Swapping side chains on a nanobody against a conserved Lactobacillaceae protein

A glutamate on a helix of the target hydrogen-bonds to the backbone of consecutive glycines in the starting nanobody's CDR3 loop, near tyrosines and an exposed methionine. The target is a conserved cytosolic protein from Lactobacillaceae, or possibly one domain of it. All structures and binding outcomes here are computed, not measured.

Target sequence: MNNYSYPIFPDWSKEELMDMMALYNAVESAYEDANGVNAEKVVKLYNRFREINPAKMEQKQIDRDFQNISDYSIYKTFQAATKAKTKNIRM

Starting nanobody: QVQLVESGGGLVQAGASLRLSCAASGSTLLLYLGRMGWYRQAPGKQRELVAAIDILDGDTNYADSVKGRFTISRDRAKNMVYLQMNSLKPEDTAVYYCNFRVIFGGRVYESWGQGTQVTVSS

Backbone model:
């Protein structure tokens, strides 16, 4: 069983941390859950992620860090969600 | 960890209504992220999904056999999930189980309640 720790920035408030955890969970579900994940949920959480981390360098760092530990891409999941023709997406 | 306690089952006549409740407790983070739902199992049959709800965004899904008759809802403040079952049929007779499931850090966390019997007489 592969366990990993999510990327966490100490600057995040408690609410921001919870919202980042929700994004990570949604991306994991897109890759791991047979039913996938709700596309609208992914888009909303990604937009929140950009609000929490407005610098593009931070956004790219978080995506790289998450992909290094999980093998999953936040950005590609977001892209799939914006192009979704079904309620749920799977990666 | 997440623990689940169901209530609200019983014996009713066809056409009646029942409301099932599921109280969840445990990890605040897992409960924030999780998906909860109801499964049912009739004698001699496999357990099947009835309805599920995403705790964070309220998104729902239903088995075709219950659409239009059953409604799942949640109260995030109380960590409660409800199943309103209207227009009950004898075919709805089963043990109903509350379920919690979430993927977190590459692991699946899943919990089940003890089950509550629903019996619908014709």
């Amino acid at each position: 069983m592969n366990n990993y720790s999510y990327p966490i920035f100490p600057d995040w408030s408690k609410e921001e941390l919870m919202d980042m955890m929700a994004l990570y969970n949604a991306v994991e579900s897109a890759y791991e859950d047979a039913n996938g994940v709700n596309a609208e949920k992914v888009v909303k959480l990604y937009n929140r992620f950009r609000e929490i981390n407005p610098a593009k360098m931070e956004q790219k760092q978080i995506d790289r860090d998450f992909q290094n530990i999980s093998d999953y891409s936040i950005y590609k999941t977001f892209q799939a969600a914006t192009k979704a023709k079904t309620k749920n997406i799977r990666m | 960890q997440v623990q689940l306690v169901e209530s609200g089952g019983g014996l009713v006549q066809a056409g009646a209504s029942l409301r099932l409740s599921c109280a969840a407790s445990g990890s605040t983070l897992l409960l924030y992220l999780g998906r909860m739902g109801w499964y049912r199992q009739a004698p001699g049959k496999q357990r099947e999904l009835v309805a599920a709800i995403d705790i964070l965004d309220g998104d729902t899904n239903y088995a075709d056999s219950v659409k239009g008759r059953f409604t799942i809802s949640r109260d995030r403040a109380k960590n409660m999930v409800y199943l309103q079952m209207n227009s009950l049929k004898p075919e709805d007779t089963a043990v109903y189980y509350c379920n919690f499931r979430v993927i977190f850090g590459g692991r699946v966390y899943e919990s089940w309640g003890q089950g509550t019997q629903v019996t619908v007489s014709s």

Numbering runs sequentially along each chain, with no antibody scheme, which makes that glutamate the target's E28. Every swap is in the binder, and each trial is built on and compared with the current lead, initially the starting design.

Trial 1. In CDR2, D54 forms a salt bridge with the target's K41, while D59 forms one with its K87 and hydrogen-bonds to its N38. Do D54E and D59N improve predicted binding? Result: No, they make it worse. E54 keeps its bridge, but N59 only grazes its former partners, and binder Y32 loses a hydrogen bond to target D19. Removing the charge opposite K87 is a plausible cause, though neither swap is tested alone.

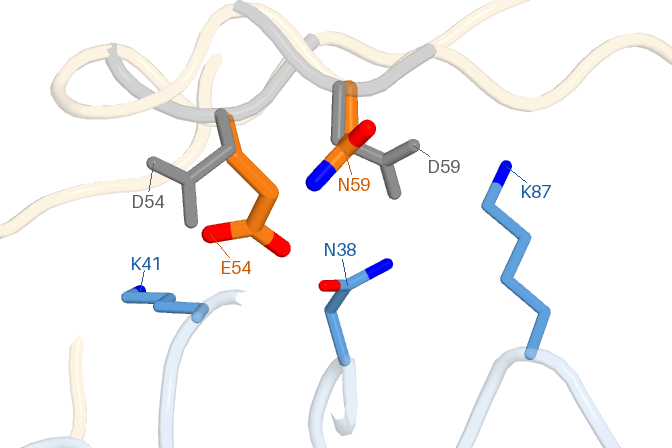
D54E and D59N near target N38, K41 and K87, with old side chains gray, new ones orange and target residues blue. Throughout, dashed lines are the polar contacts of just the one model drawn; the description keeps to bonds found in a majority of the models.

Trial 2. In CDR3, the G106 backbone hydrogen-bonds to target Y4 and E28, and R107 lies against target M1 and N3. Assume G106I and R107K are introduced. Is binding predicted to drop? Result: Yes, steeply. No reliable bound structure emerges. A branched isoleucine may distort the loop, but its effect cannot be separated from the lysine's.

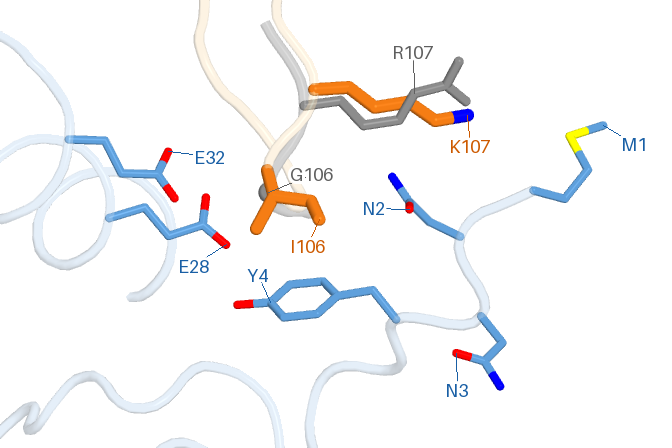
G106I and R107K with target M1, N3, Y4 and E28.

Trial 3. L33 in CDR1 rests on the target's helical M21, A22 and N25. Would L33H make the binder better? Result: Probably not; the prediction is far worse. The binder cannot be placed with confidence. This largely nonpolar patch likely suits a flexible, greasy side chain better than a polar ring.

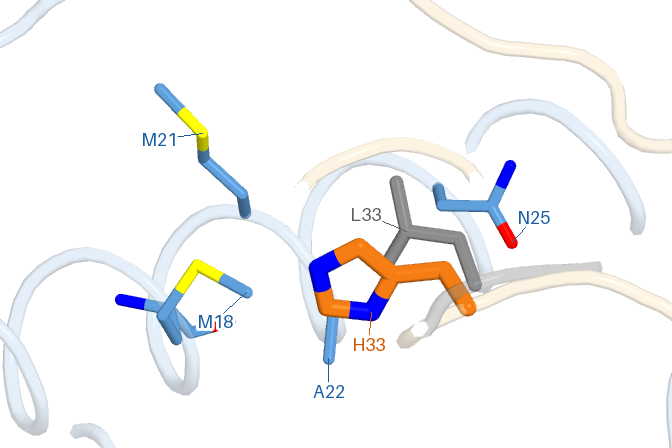
L33H beside target M18, M21, A22 and N25.

Trial 4. L33 covers that same patch, and the backbone of G105 in CDR3 bonds to target Y4, Y6 and E28. Do L33P and G105D improve predicted binding? Result: No, they make it far worse. The modelled pose becomes uncertain. Proline constrains the backbone and aspartate brings negative charge near target E28, so either could be responsible.

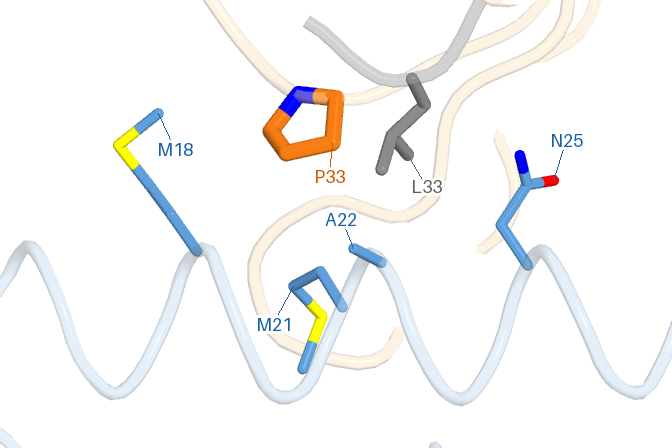
L33P beside target M18, M21, A22 and N25.

Trial 5. G105 meets target Y4, Y6 and E28 through its backbone, and R107 touches the target's N-terminus. Assume G105F and R107T are introduced. Is binding predicted to drop? Result: Yes, it is. F105 settles on target Y6 and M21 and keeps the E28 bond, but the backbone bonds to the tyrosines go, binder F104 leaves Y6, and T107 hardly reaches the target. In this version of the loop, the new ring may displace its neighbor more than it adds contact.

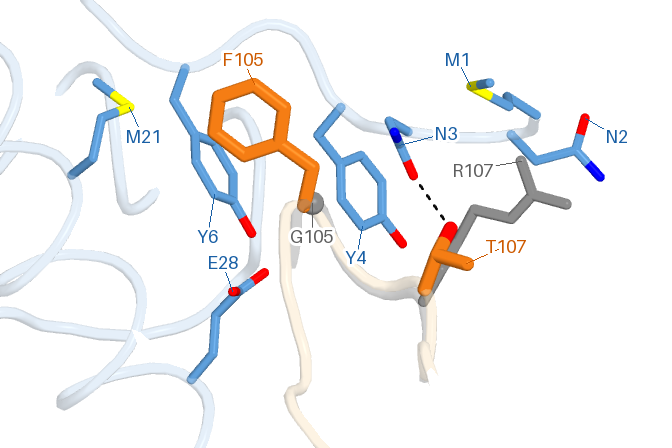
G105F and R107T with target N3, Y4, Y6, M21 and E28.

Trial 6. L56 in CDR2 only brushes target A22, K41 and L45. Would L56I make the binder better? Result: Probably not; it looks worse in the prediction. No dependable pose remains, which such light contacts do not explain.

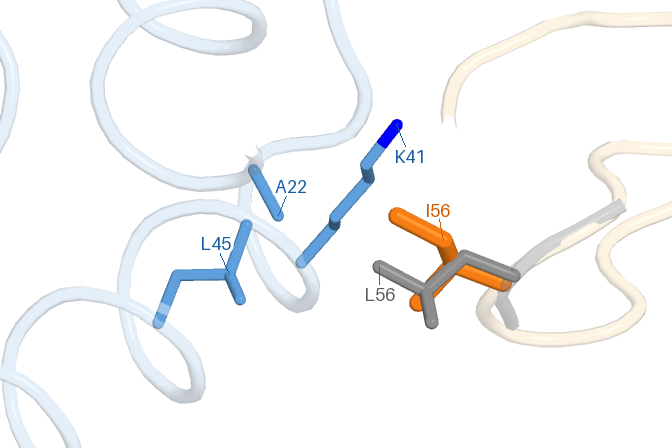
L56I near target A22, K41 and L45.

Trial 7. L29 in CDR1 lies on target M18 and M21, and G106 bonds to target Y4 and E28. Do L29D and G106Y improve predicted binding? Result: No, it falls sharply. The binder finds no convincing position. A carboxylate against methionines is likely costly, although the tyrosine may contribute too.

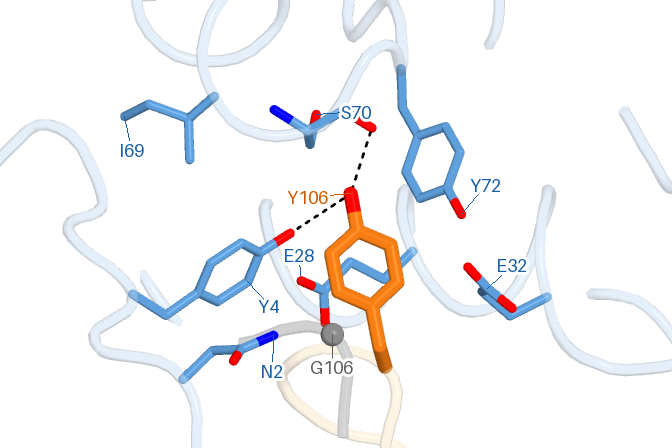
G106Y with target Y4, E28, E32, S70 and Y72.

Trial 8. D54 pairs with target K41, and V102 in CDR3 just grazes target N25. Assume D54E and V102Y are introduced. Is binding predicted to drop? Result: Yes, by a wide margin. The complex is too uncertain to interpret. Since E54 keeps its salt bridge in trial 1, crowding by the tyrosine is a reasonable but unproven suspect.

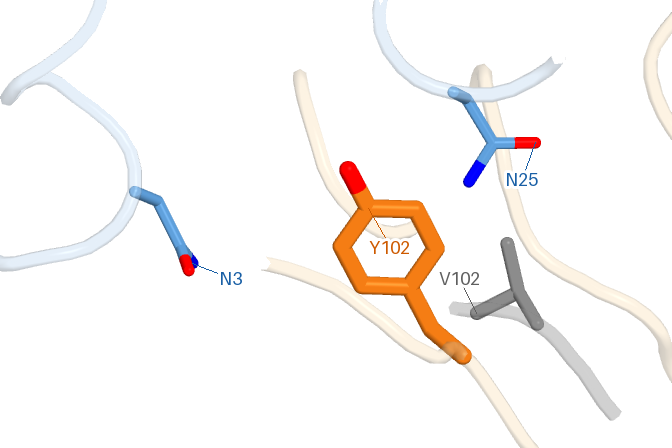
V102Y near target N3 and N25.

Trial 9. D59 engages target N38 and K87, while R107 contacts target M1 and N3. Would D59W and R107Y make the binder better? Result: Probably not; the computed outcome is far worse. No trustworthy pose appears. Tryptophan cannot form the K87 salt bridge, which may matter, but the swaps are not separated.

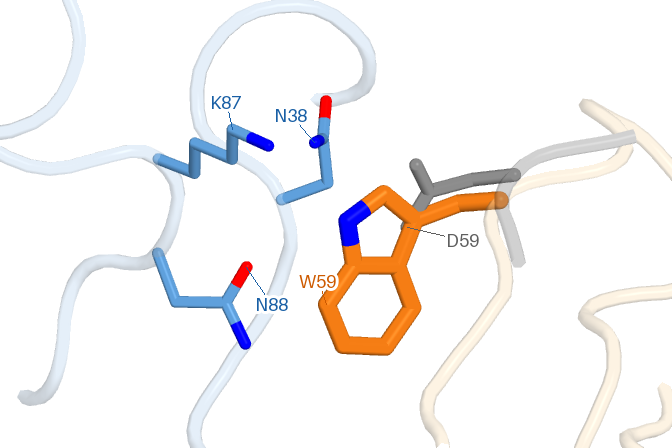
D59W near target N38, K87 and N88.

Trial 10. G106 holds target Y4 and E28 by backbone hydrogen bonds. Does G106D improve predicted binding? Result: No, it makes it worse. The binder's placement becomes unreliable. With target E28 and E32 close by, repulsion between acids is a likely reason.

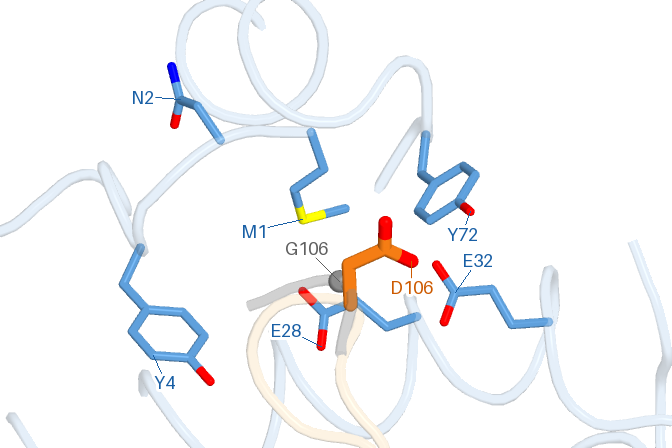
G106D with target Y4, E28, E32 and Y72.

Trial 11. D59 bonds to target N38 and K87, and G106 to target Y4 and E28. Assume D59Y and G106Y are introduced. Is binding predicted to drop? Result: Yes, greatly. Again there is no credible bound arrangement. Losing the acid, putting a stiff ring in CDR3, or both could account for it.

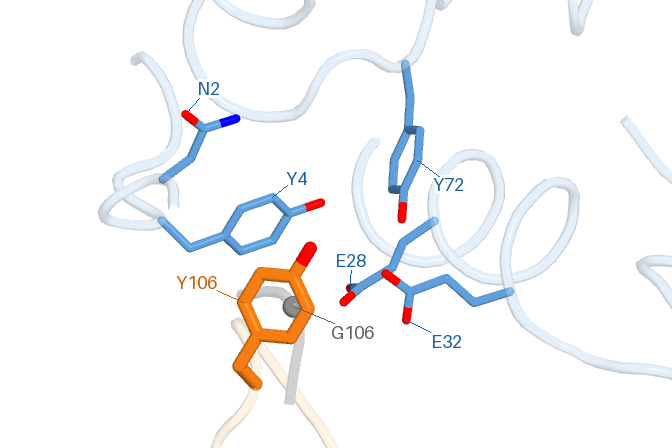
G106Y with target Y4, E28, E32 and Y72.

Trial 12. G106 has only its backbone to offer target Y4 and E28. Would G106K make the binder better? Result: Probably, yes; it is predicted to bind better and becomes the current lead. K106 keeps the backbone bond to E28, though not to Y4, lies along target S70 and Y72, and hydrogen-bonds to the S70 backbone. Binder R107 loosens from the target's N-terminus. Lysine's flexible reach and positive charge seem to suit this acidic neighborhood, in contrast to aspartate.

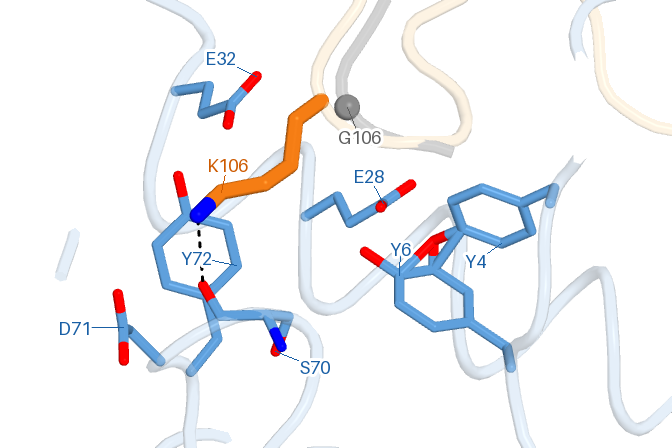
G106K with target Y4, E28, E32, S70 and Y72.

Trial 13. In the current lead, L33 touches target A22 and N25, and the G105 backbone bonds to target Y4 and E28. Do L33M and G105F improve predicted binding? Result: Yes, and both are carried forward. M33 reaches target M21 as well as A22 and N25. F105 packs against target Y4, Y6 and I69 while retaining the E28 bond. Added nonpolar contact probably helps, but neither swap can be credited alone. G105F also appears in the setback of trial 5, so its value may depend on accompanying residues such as K106.

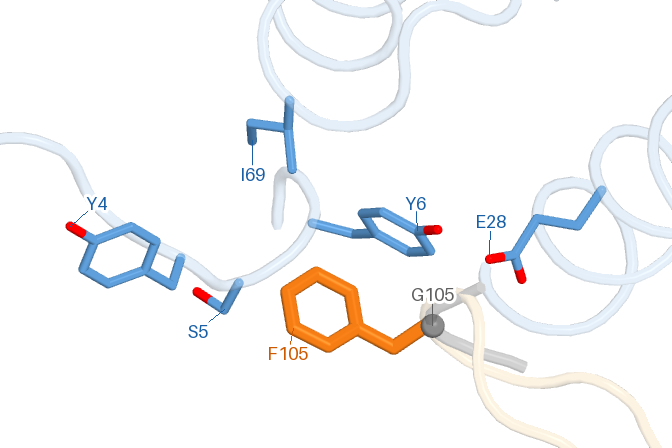
G105F with target Y4, Y6, E28 and I69.

Trial 14. F104 in CDR3 sits on target M21. Assume F104R is introduced. Is binding predicted to drop? Result: Yes, severely. R104 merely skims target Y6, M21, N25 and E28, forming no salt bridge with the glutamate. The position apparently needs nonpolar cover for the methionine.

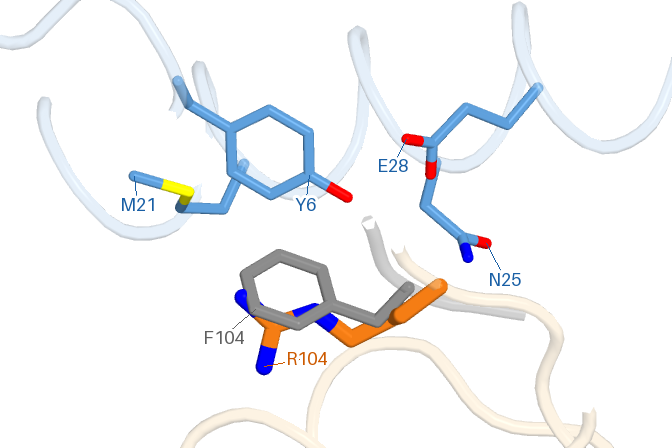
F104R with target Y6, M21, N25 and E28.

Trial 15. D57 in CDR2 leans on target K41, and R107 now has no lasting target contact. Would D57F and R107T make the binder better? Result: Probably, yes; the prediction improves, and both swaps join the current lead. F57 spreads across target N38, E40, K41 and K44, while T107 makes no steady contact. A ring lying on the carbon stretches of these polar side chains is the likelier source of the gain, though it is not tested alone.

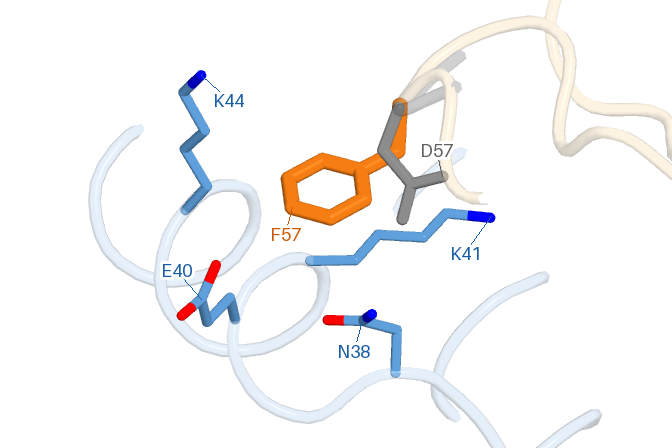
D57F with target N38, E40, K41 and K44.

Trial 16. F104 still rests on target M21, now in a lead carrying F57 and T107. Does F104R improve predicted binding here? Result: No, it makes it worse. R104 has only glancing contacts, and binder K106 loses its backbone bond to target E28. Binder R101 gains a salt bridge to target D33, which seemingly cannot repay the loss of the ring on M21.

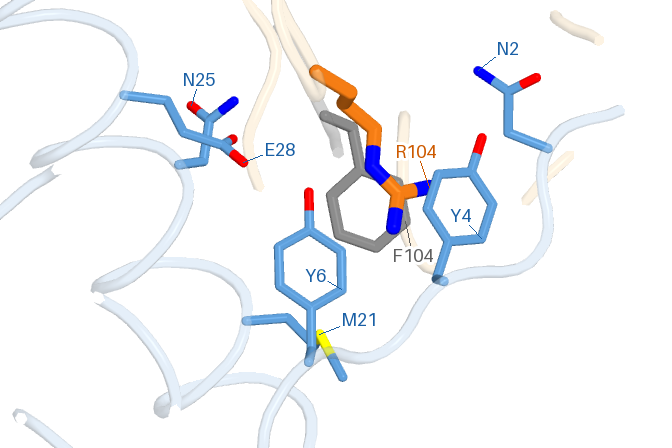
F104R with target Y4, Y6, M21, N25 and E28.

The best design overall comes from trial 15 and carries L33M, D57F, G105F, G106K and R107T. It is predicted to bind far better than the start, with a confidently modelled interface.

Final nanobody: QVQLVESGGGLVQAGASLRLSCAASGSTLLLYMGRMGWYRQAPGKQRELVAAIDILFGDTNYADSVKGRFTISRDRAKNMVYLQMNSLKPEDTAVYYCNFRVIFFKTVYESWGQGTQVTVSS

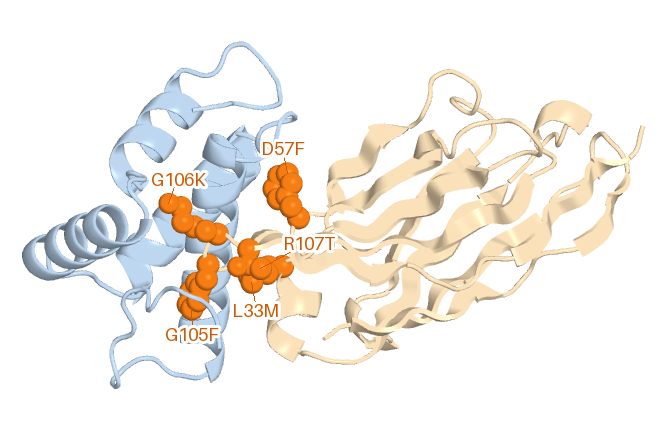
The final complex, with the target pale blue, the binder pale orange and the changed side chains as orange spheres.

The predictions favor nonpolar cover over the target's M18, M21 and A22, supplied by binder L29, M33 and F104, with binder Y32 hydrogen-bonding to target D19. In CDR3 they favor backbone bonds to target N25 from position 103 and to target E28 from 105 and 106. A lysine at 106 reaches target S70 and Y72, and alongside it and M33, a phenylalanine at 105 fits target Y4 and Y6. In CDR2, the favored design keeps aspartates at 54 and 59 opposite target K41 and K87, with an aromatic ring at 57. Position 107 appears not to need target contact.

The predictions disfavor histidine at 33, isoleucine at 56, arginine at 104 and aspartate at 106, each tested alone. Replacing D54 or D59, or introducing D29, P33, Y102, D105, I106 or Y106, also looks risky, but that evidence comes only from paired swaps.